Mutating a minibinder against a bacterial helix-turn-helix domain

The starting design is a 78-residue helical minibinder that rests mainly on its first two helices against the target, a bacterial helix-turn-helix domain protein. All structures and binding outcomes here are computed predictions, with no experiment behind them.

Target sequence: MAKAPENFAETVKEVRQQLGLSQEELAHELGVSFSTINRWENSKTVPFKLARRQFEAFCERMKKQGKLA

Starting binder: PPLTRSERLSRLVRALTNAPIPADEAESIIERYGPRLAEDEGADRLLEELSRLAEEAEEEGWSEEETRRRFEAALAAN

Predicted starting complex, target first:
């Protein structure tokens, strides 16, 4: 619903803040480098499709665990 | 045990995620090399090398173009 409007960077930052994680902690949870998370949060572009799906799958897991609205 | 097809594809995706490569170029690499790597039971060493290239790109400050070229060279050599 709200996903289309924005930039992916804002979504990543909001998710991380809701979970109470640092960029390094989120990187660890996702299995990517800290630099990747930093680029995502400071970039206005969306990562390639499979990388975005990986992030979205993580978000779905957190929603099912009640950690993310 | 050796990696499965899906694990090999996941390793390629992770290496590209961690490398400073533009999204459209990363997608092009996946389309061109992904199926072959997924089916290549001997690709473990190459996938490890791609992970090291991603780390080196960060450490050495490679441009996006340089990083893409290094990834493609490693992929073409195998």
């Amino acid at each position: 619903m709200a996903k289309a409007p924005e930039n992916f960077a804002e979504t990543v930052k909001e998710v991380r803040q809701q979970l109470g994680l640092s960029q390094e902690e989120l990187a660890h949870e996702l299995g990517v480098s800290f630099s990747t998370i930093n680029r995502w949060e400071n970039s206005k572009t969306v990562p390639f499709k499979l990388a975005r799906r990986q992030f979205e799958a993580f978000c779905e897991r957190m929603k099912k665990q009640g950690k993310l609205a | 045990p050796p990696l499965t097809r899906s694990e090999r594809l996941s390793r390629l995706v992770r290496a590209l995620t961690n490398a400073p490569i533009p999204a459209d170029e990363a997608e092009s690499i996946i389309e061109r090399y992904g199926p072959r790597l997924a089916e290549d039971e001997g690709a473990d060493r190459l996938l490890e090398e791609l992970s090291r290239l991603a780390e080196e790109a960060e450490e050495e400050g490679w441009s996006e173009e340089e990083t893409r070229r290094r990834f493609e060279a490693a992929l073409a050599a195998n």

The binder's Val13, Leu16 and Thr17 in helix 1 and Ala23, Ala26, Glu27 and Ile30 in helix 2 surround Phe48, on a target loop. The binder's Asn18 hydrogen bonds to the target's Ser33 and Thr36, and its Glu58, in helix 3, forms a salt bridge with the target's Arg39. Each variant is compared with its parent, the best design up to that point.

With L16E/A26T, predicted binding goes down. The binder's Leu16 and Ala26 both touch the target's Phe48 in the parent, and the variant finds no reliable placement. A charge beside the aromatic ring or crowding by threonine could be responsible.

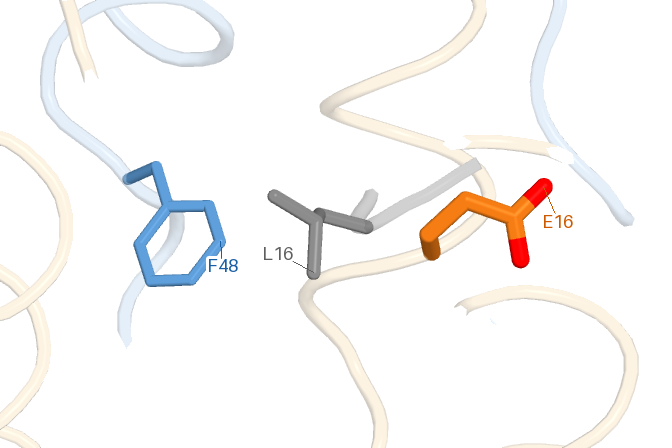
L16E beside the target's Phe48, with the old side chain gray, the new one orange and target residues blue. Throughout, dashed lines are the polar contacts of just the one model drawn; the discussion ignores those that don't recur across predictions.

If the binder is given A19Y/E27F, it is predicted to bind worse. Its loop residue Ala19 only grazes the target's Arg39, whereas Glu27 lies against Phe48 and hydrogen bonds to the backbone of Lys49. Phenylalanine has no side-chain group to make that bond, though the uncertain pose leaves the cause open.

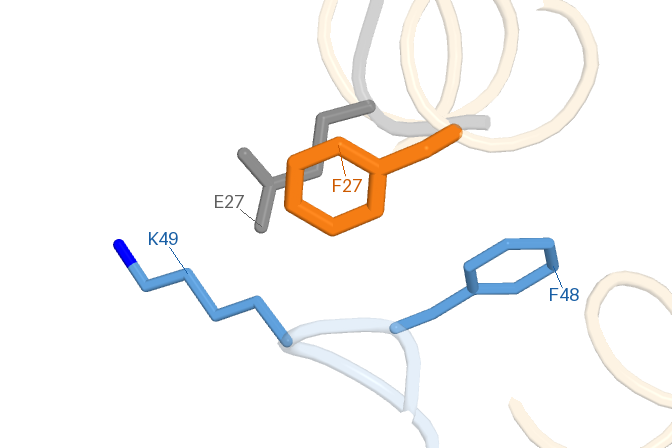
E27F with the target's Phe48 and Lys49.

In the presence of V13I/E27Y, modelled binding appears diminished. The binder's Val13 meets the target's Phe48 and Leu50, so isoleucine adds bulk at an existing contact, while tyrosine replaces the acid near Lys49. No dependable pose emerges to separate the effects.

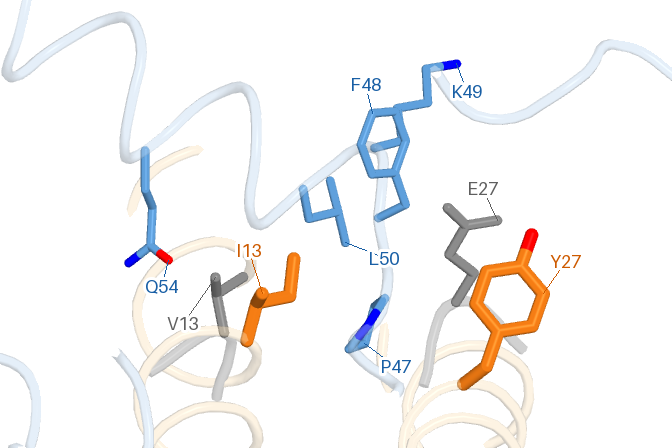
V13I/E27Y with the target's Phe48, Lys49 and Leu50.

Introduced into this binder, V13M/E58Q is a predicted setback. Methionine lengthens the side chain facing the target's Phe48 and Leu50, and glutamine removes the charge that pairs with Arg39. Either may matter, as the complex cannot be modelled with confidence.

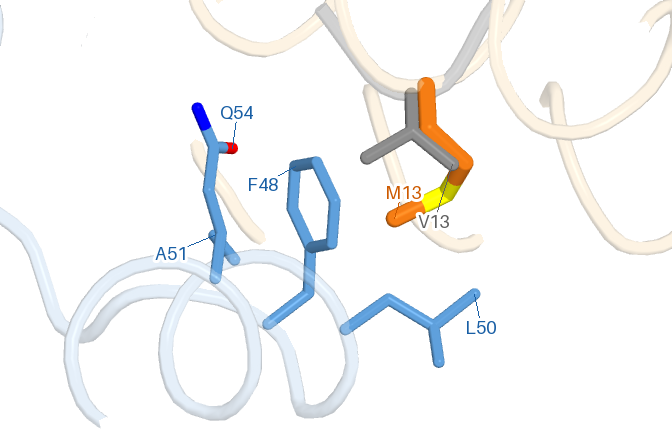
V13M with the target's Phe48, Leu50, Ala51 and Gln54.

A23P/E27P lowers the expected affinity relative to the parent. Both helix 2 positions originally touch the target's Phe48, and the variant has no trustworthy pose. Proline lacks the backbone hydrogen used in helical bonding, so two of them may distort this helix.

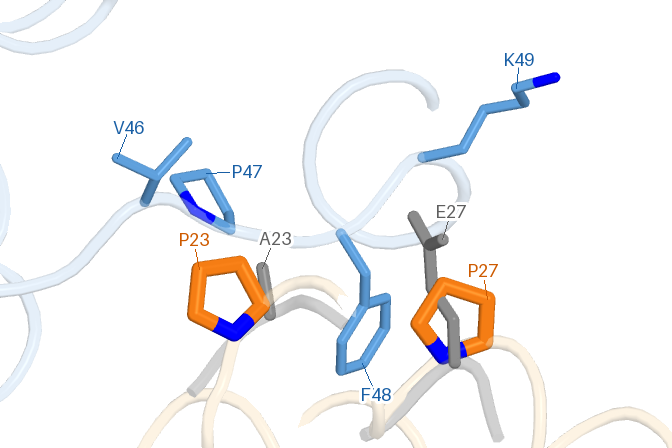
A23P/E27P near the target's Val46 through Lys49.

Applied to the parent, I30M favors binding in the prediction and is carried forward. The binder's Met30 touches the same target residues as isoleucine did, Phe48 and Leu50. Its longer, unbranched side chain plausibly fits them more closely while staying hydrophobic.

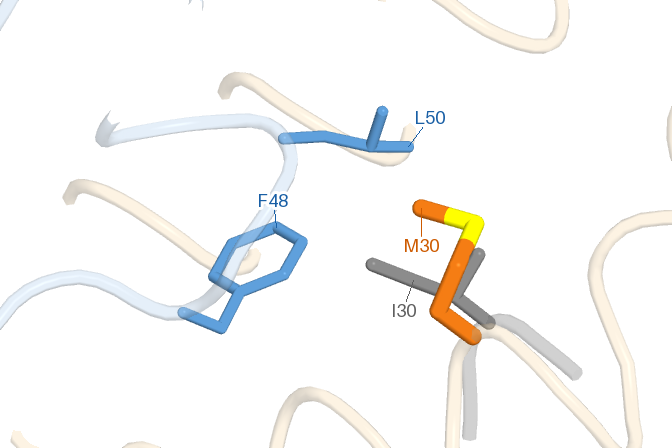
I30M against the target's Phe48 and Leu50.

With A23V/E27D, computed binding goes up, and both mutations join the parent. The binder's Val23 reaches the target's Val46 as well as Phe48. The shorter Asp27 keeps the Phe48 contact and the hydrogen bond to the Lys49 backbone, and now also nestles against that lysine. Elsewhere, the binder's Val13 and Arg14 gain contacts with the target's Ala51 and Gly31, while the salt bridge from Glu58 is lost. A snugger fit around the loop may explain the gain, but neither mutation can be credited alone.

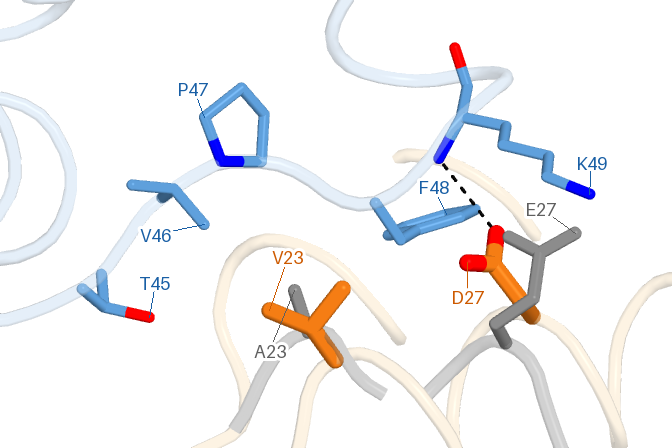
A23V/E27D along the target's Thr45 through Lys49.

Given A26I/D27L, the binder is expected to bind far worse, and it has no convincing pose. Isoleucine probably crowds the target's Phe48 where alanine fitted, and leucine gives up the polar group that suits Lys49 and its backbone.

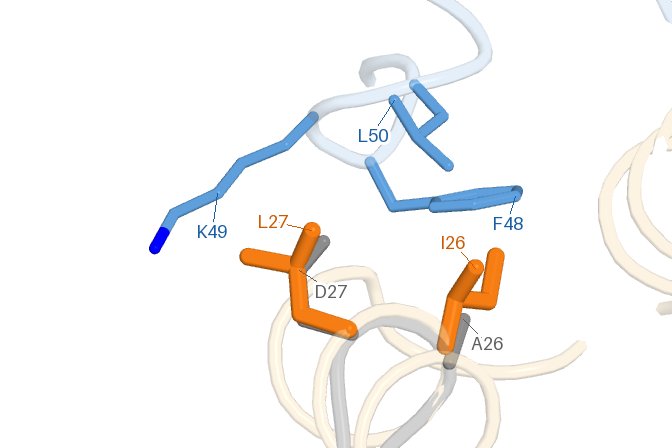
A26I/D27L laid onto the parent's pose, with the target's Phe48, Lys49 and Leu50.

In the presence of A26D alone, predicted binding appears sharply diminished, with no settled pose. The mutation replaces a methyl group touching the target's Phe48 with a larger, charged group, which would be costly to bury against a ring.

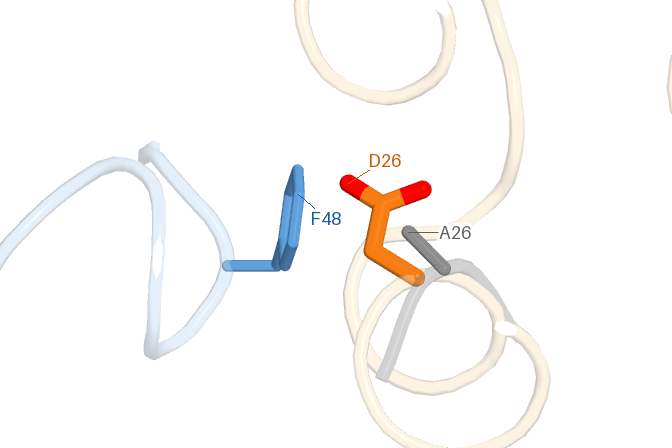
A26D laid onto the parent's pose beside the target's Phe48.

Introduced into the parent, M30G is a major setback for modelled binding, leaving the placement uncertain. Glycine removes the whole side chain that meets the target's Phe48 and Leu50, probably opening a cavity and loosening helix 2.

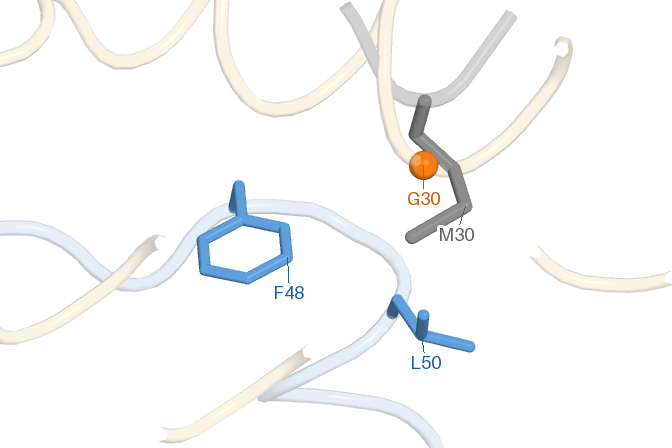
M30G with the target's Phe48 and Leu50.

A26M leaves expected affinity far below the parent's. The binder's Met26 still touches the target's Phe48, so the contacts alone do not explain the drop. Since every larger residue tried here, polar or hydrophobic, appears in a losing variant, space seems to be the limit.

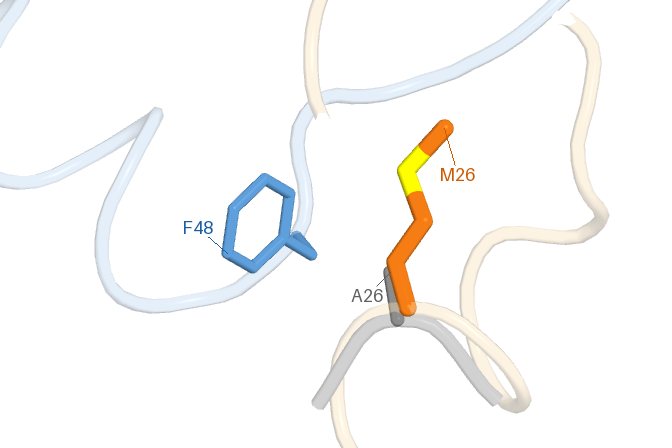
A26M beside the target's Phe48.

Applied to the parent, T17W/N18W strongly disfavors predicted binding. The binder's Thr17 sits against the target's Val32 and Trp40, with a backbone hydrogen bond to Thr36, and Asn18 hydrogen bonds to Ser33, Thr36 and Arg39. Two bulky indoles probably cannot fit this close polar network, and no credible pose is found.

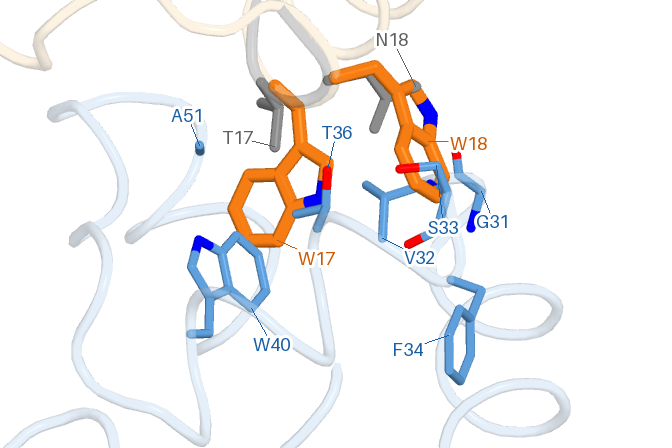
T17W/N18W laid onto the parent's pose, with the target's Val32, Ser33, Thr36 and Trp40.

With A38V/E58D, computed binding rises, and the pair is kept. Binder position 38, in helix 2, makes no lasting target contact as either residue. Asp58 retains glutamate's hydrogen bond to the target's Ser35 and restores the salt bridge with Arg39. The shorter acid may hold its charge in a better place, although an indirect contribution from Val38 cannot be excluded.

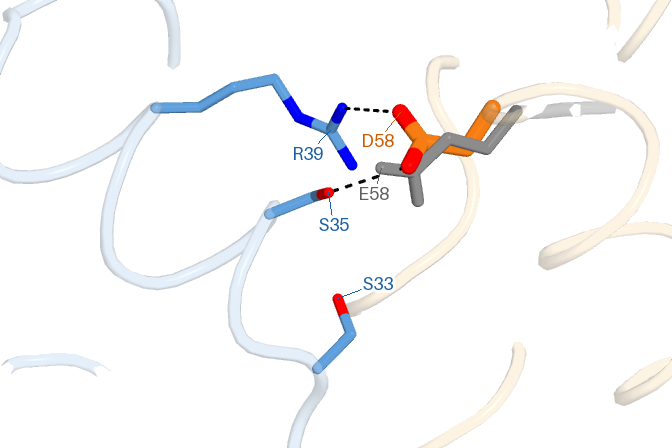
E58D with the target's Ser33, Ser35 and Arg39.

If the binder receives V13Y, it is predicted to bind much worse. Tyrosine touches the same target residues as valine: Phe48, Leu50, Ala51 and Gln54. However, the binder's Thr17 loses the target's Ala51 and its Met30 loses Leu50, suggesting that the ring wedges the surfaces apart.

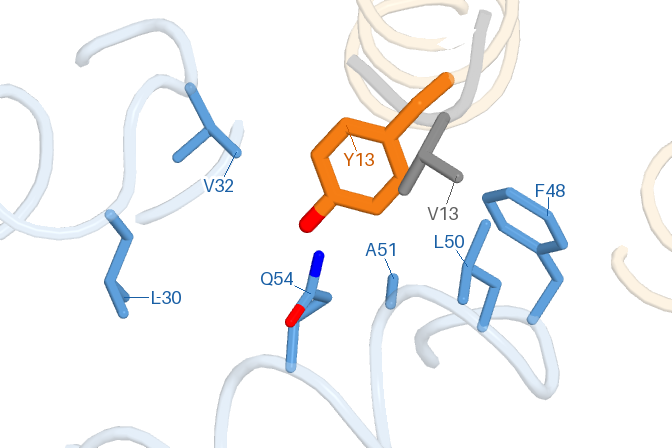
V13Y among the target's Phe48, Leu50, Ala51 and Gln54.

In the presence of L16F/M30I, modelled binding appears greatly reduced, and the pose is unresolved. Both parent side chains touch the target's Phe48. Returning to isoleucine undoes an earlier gain, and phenylalanine may add crowding, so hydrophobic character alone seems insufficient here.

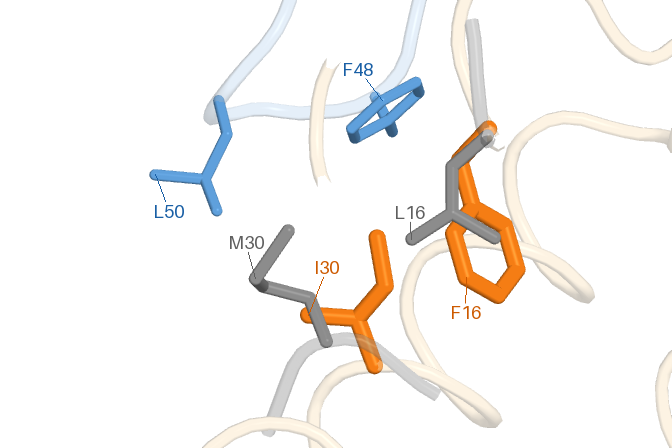
L16F/M30I with the target's Phe48 and Leu50.

Introduced together, R14N/D27S is a large predicted setback, and the binder shifts. Its Arg14 hydrogen bonds to the backbone of the target's Gly31, whereas Asn14 bonds to Ser33 and Thr36. Ser27 keeps the target's Phe48 but loses Lys49. The binder's Leu9 and Ser10 pick up contacts, while Val13 loses the target's Phe48, Leu50 and Gln54. The new interactions apparently fail to repay the lost ones.

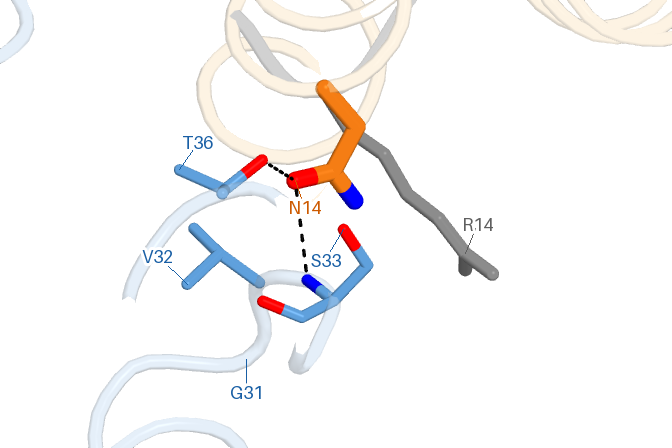
R14N with the parent laid onto the new pose, near the target's Gly31, Ser33 and Thr36.

D27E/E31P cuts expected affinity steeply from the parent's. Glu27 keeps aspartate's contacts with the target's Phe48 and Lys49, while the binder's Glu31, which brushes Lys49, becomes a proline with no persistent contact. The binder's Val13 also loses the target's Phe48, Ala51 and Gln54. Proline may bend helix 2 and disturb the neighboring helix, though the longer acid could contribute.

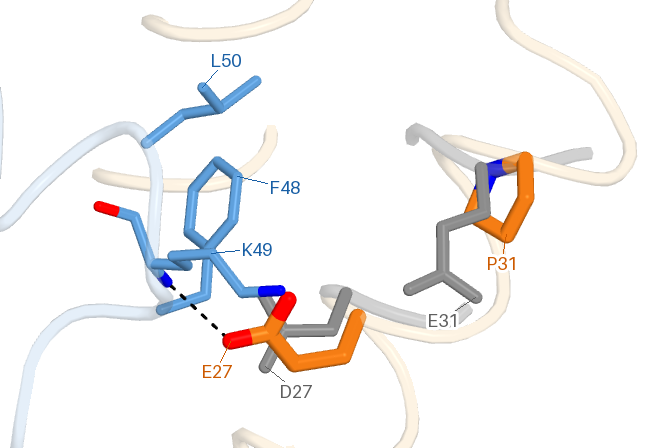
D27E/E31P with the target's Phe48, Lys49 and Leu50.

Applied to the parent, T17F heavily disfavors computed binding and yields no reliable pose. The binder's Thr17 is tucked among the target's Val32, Trp40 and Ala51. As with tryptophan earlier, an aromatic ring is probably too large for that space.

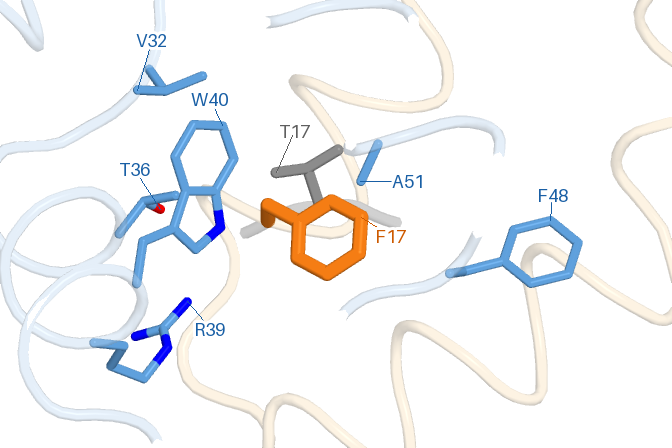
T17F among the target's Val32, Trp40, Phe48 and Ala51.

The best design carries A23V/E27D/I30M/A38V/E58D. It is predicted to bind far better than the starting design, with a confidently modelled interface.

Final binder: PPLTRSERLSRLVRALTNAPIPVDEADSIMERYGPRLVEDEGADRLLEELSRLAEEADEEGWSEEETRRRFEAALAAN

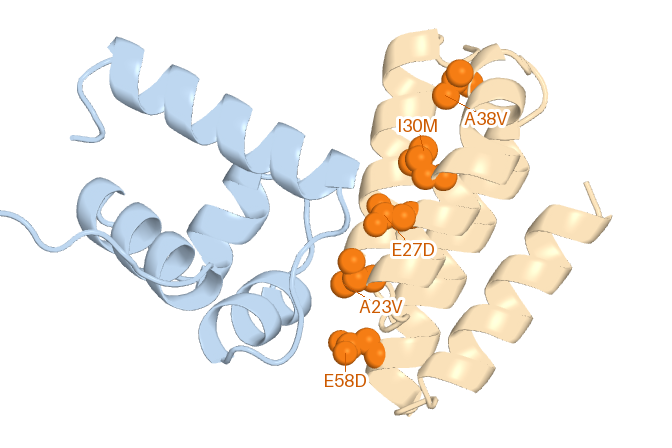
The whole final complex, with the target pale blue, the binder pale orange and side chains changed from the start as orange spheres.

For this target, the predictions favor a close hydrophobic collar around its Phe48. On the binder, that means compact Val13, aliphatic Leu16, Val23 reaching toward the target's Val46, very small Ala26, and flexible Met30 spanning the target's Phe48 and Leu50. Binder position 17 needs a small residue such as threonine beside the target's Trp40.

Around that core, the favored binder has Arg14 bonding to the backbone of the target's Gly31, Asn18 bonding to Ser33 and Thr36, and short acids at 27 and 58, facing the target's Lys49 and Arg39 respectively. These polar preferences are less certain, because each position changed only alongside another. The predictions argue most clearly against aromatic rings at binder positions 13 and 17, added bulk or charge at 26, and removing the side chain at 30. Prolines in helix 2 also appear only in variants predicted to bind worse.